The target was a bacterial DUF2917 domain-containing protein: MDLRLLAEGPSFRLVAASVHGILWLQTHFESEHWELLAEGHVIVSRSDAETLMFDASEAGLNVSPLPSLSPTQHA

The starting binder was an antibody Fv: VH: QVQLVQSGAEVKKPGASVKVSCKASGYTFTSYDIQWVRQAPGQGLEWMGEIDPKYGITEYTENFKDRVTMTRDTSTSTVYMELSSLRSEDTAVYYCARRLSRSSIYSGMDVWGQGTLVTVSS VL: DIQMTQSPSSLSASVGDRVTITCGASENIYKYLNWYQQKPGKAPKLLIYGASSLADGVPSRFSGSGSGTDFTLTISSLQPEDFATYYCQNAYGSYWTFGQGTKVEIK

The site combined a largely acidic helical stretch of the target, from R46 to E58, with a patch around F29, H33 and V42 and the strands carrying S11 and I43. The heavy chain covered the helix and the patch, while the light chain lay mainly against the strands. Residues are numbered sequentially along each chain, without an antibody numbering scheme. All structures and outcomes here were computed, and none was confirmed by experiment.

The first mutant combined heavy S104->N with light S53->N and was a better predicted binder than the start. In CDR-H3, the serine had only grazed target F29 and H33, whereas the longer asparagine hydrogen-bonded to H33. Light position 53 made no lasting contact either way. The new bond was the likelier cause, though neither mutation was tested alone. Both were kept, and this became the working design.

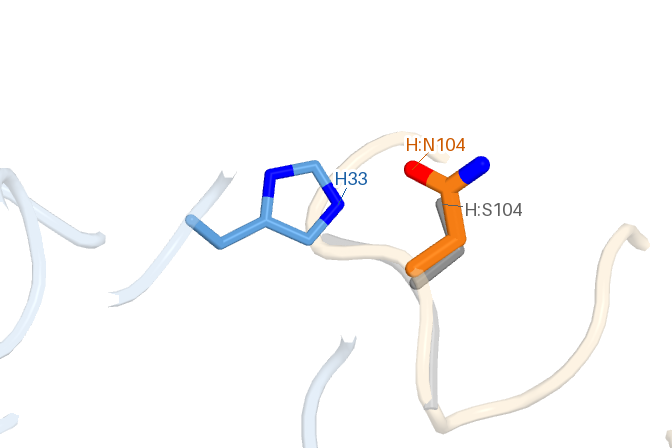
Heavy S104->N beside target H33, with the old side chain in gray, the new one in orange and the target in blue. Throughout, dashed lines are the polar contacts of just the one model drawn; the text counts only contacts that most of the models share.

Heavy Y55->D with heavy S103->K was strongly disfavored by the calculation. The CDR-H2 tyrosine had rested against target T51, F54, D55 and E58, hydrogen-bonding to the last two, while the serine had bonded to target E30 through both backbone and side chain. The mutant could not be placed reliably. An aspartate facing two acids may have been repelled, but the lysine could also have been responsible.

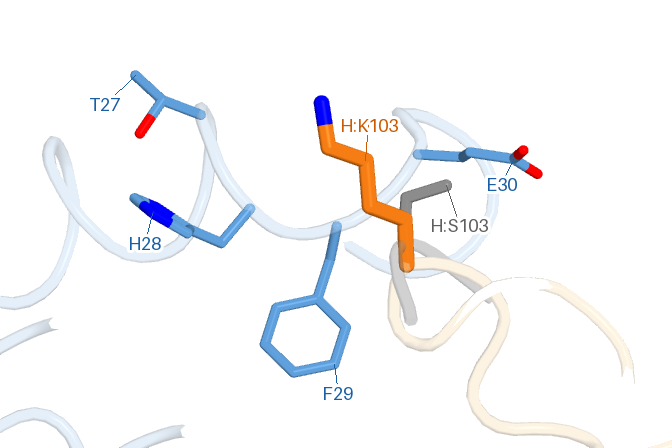
Heavy S103->K with target T27, H28, F29 and E30.

With heavy S103->N and light Y92->F, the modelled interface deteriorated sharply. The asparagine gave up the serine's hold on target F29 and E30 and bonded to H28 instead. The phenylalanine, lacking a hydroxyl, lost the bond to the target E8 backbone and the packing against P10 and S11, keeping only I43. New polar contacts from heavy R102 and N104 apparently did not compensate.

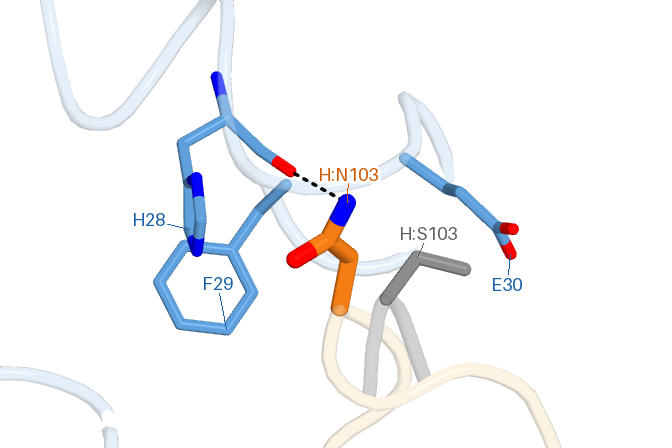
Heavy S103->N near target H28, F29 and E30.

Reverting heavy N104->S alongside heavy I105->V came out far behind in the prediction. The side-chain bond from position 104 to target H33 disappeared. Valine still touched target F29, H33 and V42 and added a backbone bond to H33, but being one carbon smaller, it may have filled the patch less well. Neighboring heavy S103 also stopped packing against target E30.

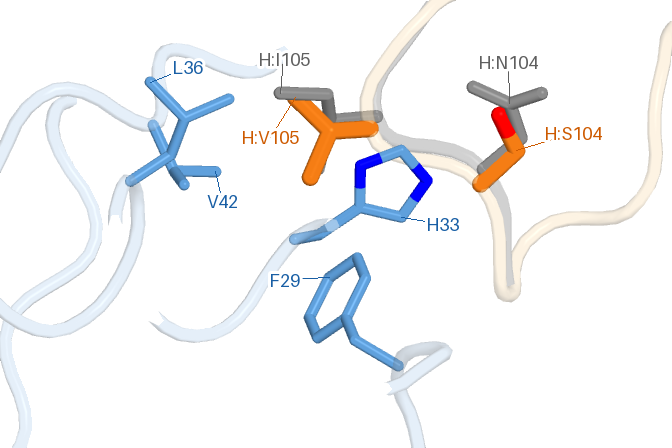
Heavy I105->V and N104->S with target F29, H33, L36 and V42.

Heavy Y55->S plus light Y92->L left the prediction essentially unchanged. The serine made none of the tyrosine's helix contacts, and the leucine retained only target I43. Meanwhile, heavy N104 and I105 gained contacts with target H33, and I105 also reached V44, which perhaps offset the losses. Neither tyrosine appeared indispensable, but the working design stayed as it was.

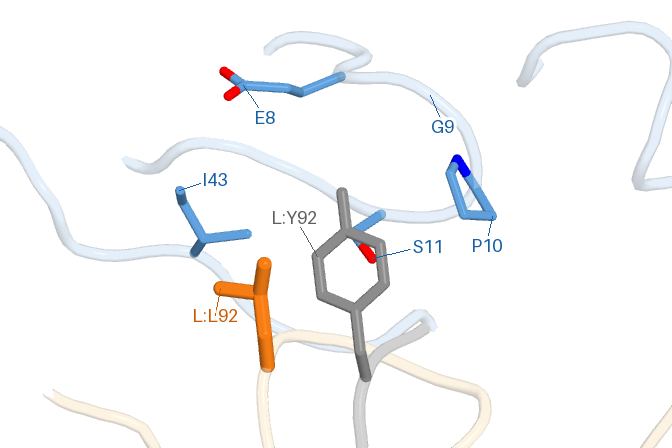
Light Y92->L with target E8, G9, P10, S11 and I43.

Heavy I105->K, on its own, gave a much poorer predicted binder, with no trustworthy placement on the target. The isoleucine had nestled against target F29, H33 and V42. Burying a charged amine is costly, so this largely nonpolar patch probably could not accommodate lysine.

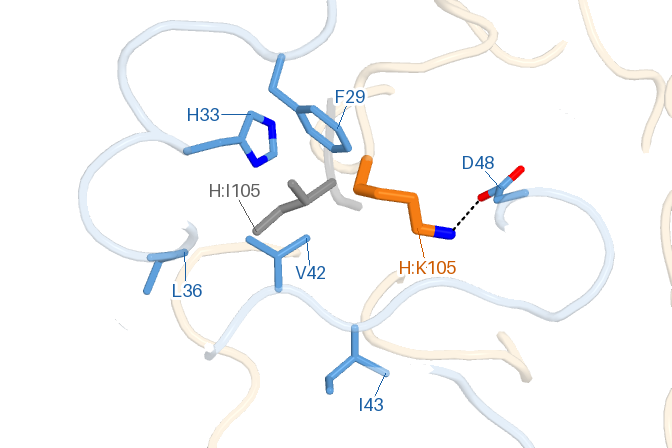
Heavy I105->K among target F29, H33, L36, V42, I43 and D48.

The calculation also strongly disfavored heavy Y55->F paired with light S94->N, and the binding geometry became uncertain. Phenylalanine lacked the hydroxyl available for bonding to target D55 and E58, while the original light serine had bonded to the target R46 backbone. Since an earlier mutant had tolerated losing the whole tyrosine side chain, the missing hydroxyl was an incomplete explanation.

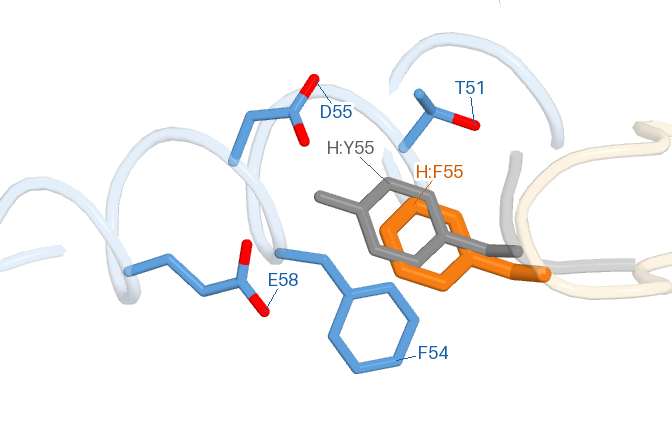
Heavy Y55->F facing target T51, F54, D55 and E58.

Heavy Y55->R together with heavy E59->S came out behind. Arginine suited the acidic helix on paper, forming salt bridges to target D55 and E58 while still touching F54. However, the serine gave up the glutamate's salt bridge to target R46, and heavy N104 lost its bond to H33. Those losses may have outweighed the new charge pairs.

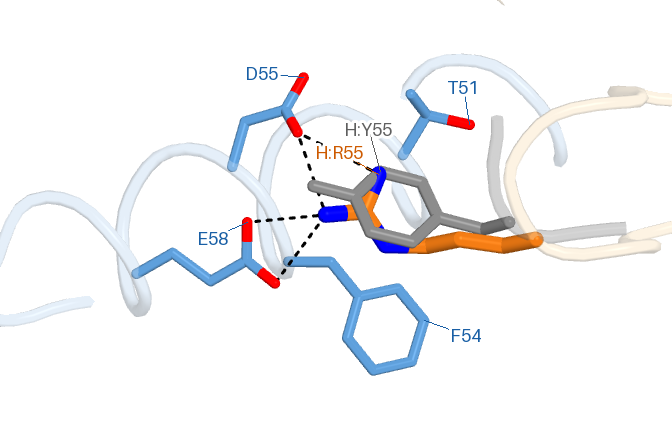
Heavy Y55->R alongside target T51, F54, D55 and E58.

When heavy N104->F was combined with heavy I105->L, the modelled interface deteriorated badly. The phenylalanine traded the hydrogen bond to target H33 for packing against L52. The leucine kept H33 but lost F29 and V42, and heavy S103 lost its backbone bond to target E30. The loop seemed to need a particular shape, which hydrophobic bulk alone did not supply.

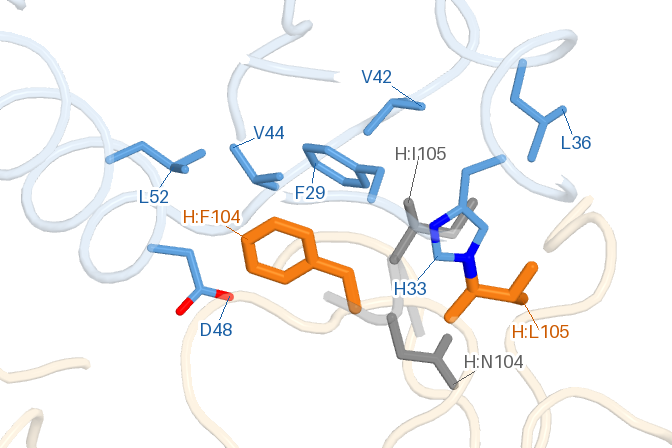
Heavy I105->L and N104->F with target F29, H33, L36, V42, V44, D48 and L52.

The single mutation heavy I57->Y produced a poorer predicted binder. Isoleucine had fitted against target S47, E50 and F54 along the helix. Tyrosine kept E50 and reached T51 but lost the other two, and nearby heavy Y55 no longer bonded to target E58. The compact, branched side chain was probably the better fit.

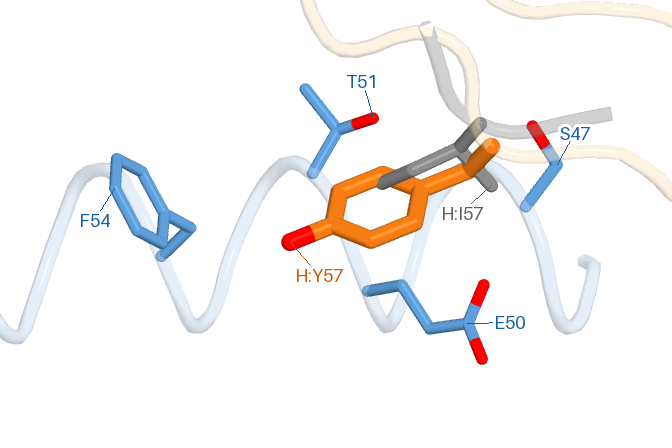
Heavy I57->Y against target S47, E50, T51 and F54.

Light K31->D was favored by the calculation. Neither residue at this CDR-L1 position made a persistent target contact, and light S94 actually lost its bond to the target R46 backbone, so the contacts did not explain the gain. The aspartate joined the working design.

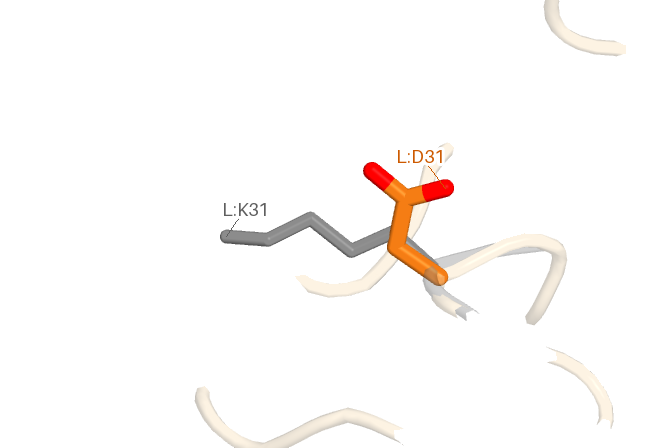
Light K31->D, with no target residue close enough to be drawn.

Heavy R99->N fell far behind the updated working design in the prediction. The CDR-H3 arginine had formed a salt bridge with target D48, whereas the shorter, neutral asparagine made no sustained contact. As the only mutation, it pointed to that charge pair as an anchor.

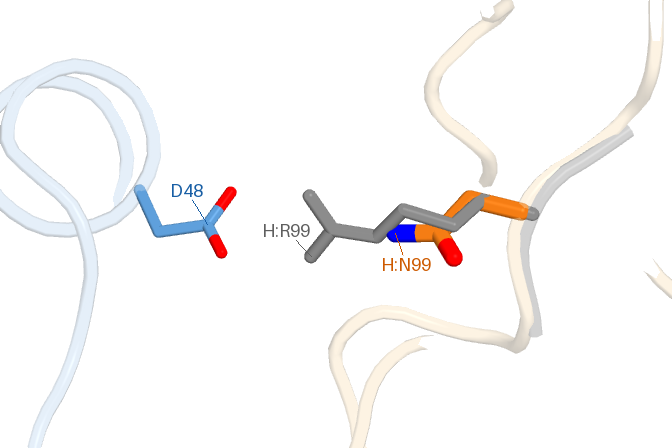
Heavy R99->N opposite target D48.

Heavy R102->F with light Y95->H made a much poorer predicted binder that could not be positioned with confidence. The arginine had leaned on target T51, and the tyrosine had touched and hydrogen-bonded to target H74, outside the main site. Removing a positive charge near an acidic surface may have hurt, but the two effects could not be separated.

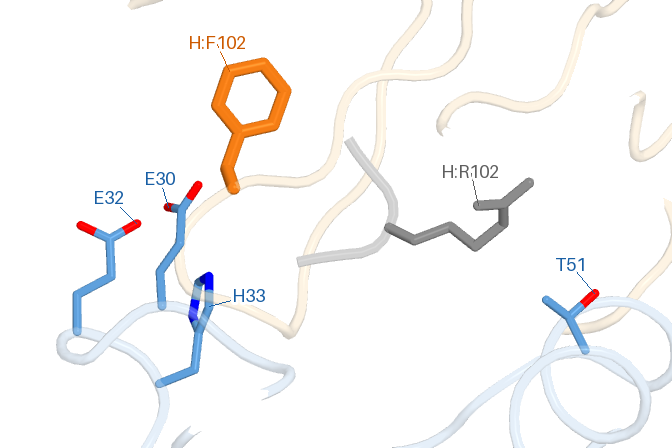
Heavy R102->F, laid onto the earlier design's pose, with target E30, E32, H33 and T51.

Light Y30->K and light G93->L together were heavily disfavored by the calculation, again without a dependable model of the complex. The tyrosine had bonded to target E8 and covered I43, and the CDR-L3 glycine had made a backbone hydrogen bond to target S11. Leucine may have crowded that close approach, although the tyrosine's loss could have contributed.

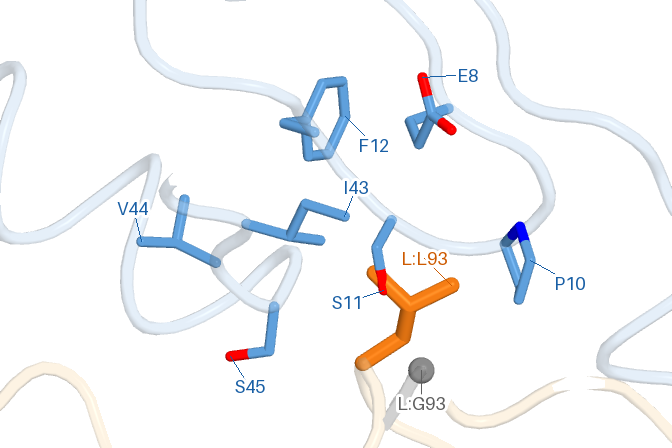
Light G93->L, laid onto the earlier design's pose, with target E8, P10, S11, F12, I43, V44 and S45.

With light G93->H alone, the modelled interface deteriorated markedly. Histidine touched target P10, but the backbone bond to S11 was gone. Light Y30 also lost its packing against target I43, and light Y92 came away from P10. Together with the leucine mutant, this suggested that a bulky side chain here disturbed the seating of the light chain.

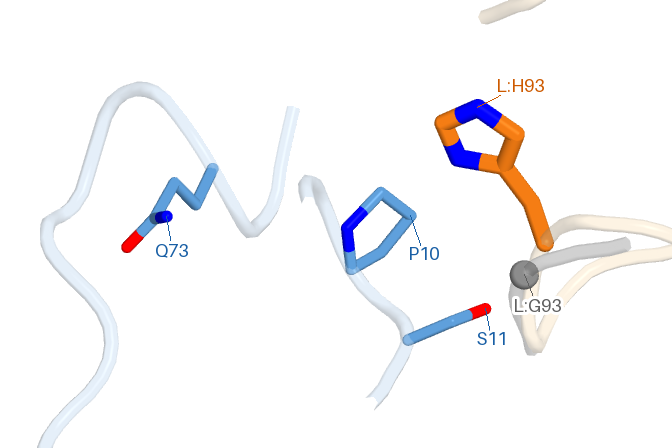
Light G93->H near target P10, S11 and Q73.

Heavy D33->N with heavy D52->N came out ahead in the prediction. The aspartate at heavy 33, in CDR-H1, had sat close to the like-charged target D48, and asparagine removed that pairing while only brushing S47 and D48. At heavy 52, a glancing contact with target T51 became a hydrogen bond. Relieved repulsion and the new bond were both plausible contributors, and both mutations were kept.

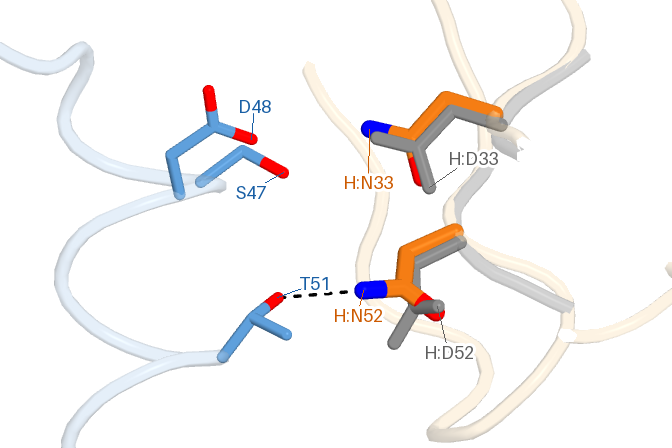
Heavy D33->N and D52->N with target S47, D48 and T51.

That mutant was the best overall, carrying heavy D33->N, D52->N and S104->N plus light K31->D and S53->N. It was a far better predicted binder than the start, with a confidently modelled interface.

Its sequence was: VH: QVQLVQSGAEVKKPGASVKVSCKASGYTFTSYNIQWVRQAPGQGLEWMGEINPKYGITEYTENFKDRVTMTRDTSTSTVYMELSSLRSEDTAVYYCARRLSRSNIYSGMDVWGQGTLVTVSS VL: DIQMTQSPSSLSASVGDRVTITCGASENIYDYLNWYQQKPGKAPKLLIYGASNLADGVPSRFSGSGSGTDFTLTISSLQPEDFATYYCQNAYGSYWTFGQGTKVEIK

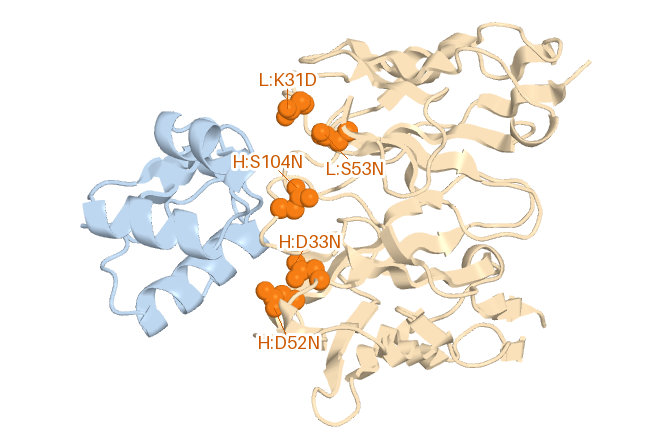
The whole final complex, with the target in pale blue, the binder in pale orange and the changed side chains as orange spheres.

Against this target, the predictions favored arginine at heavy 99 to pair with target D48, isoleucine at heavy 105 for the F29, H33 and V42 patch, isoleucine at heavy 57 against the helix, and glycine at light 93 beside target S11. Each had support from a single mutation. Paired mutations suggested, less firmly, serine at heavy 103 for target E30, asparagine at heavy 104 for H33, glutamate at heavy 59 for R46, and neutral amides at heavy 33 and 52. Heavy Y55 and light Y92 made broad contacts but could be replaced together without a predicted loss.

The calculations argued against a charge in the nonpolar patch, bulky residues at light 93 or heavy 57, and probably additional acids facing the acidic helix. One such acid, heavy E50, remained near target D48 and was never tested.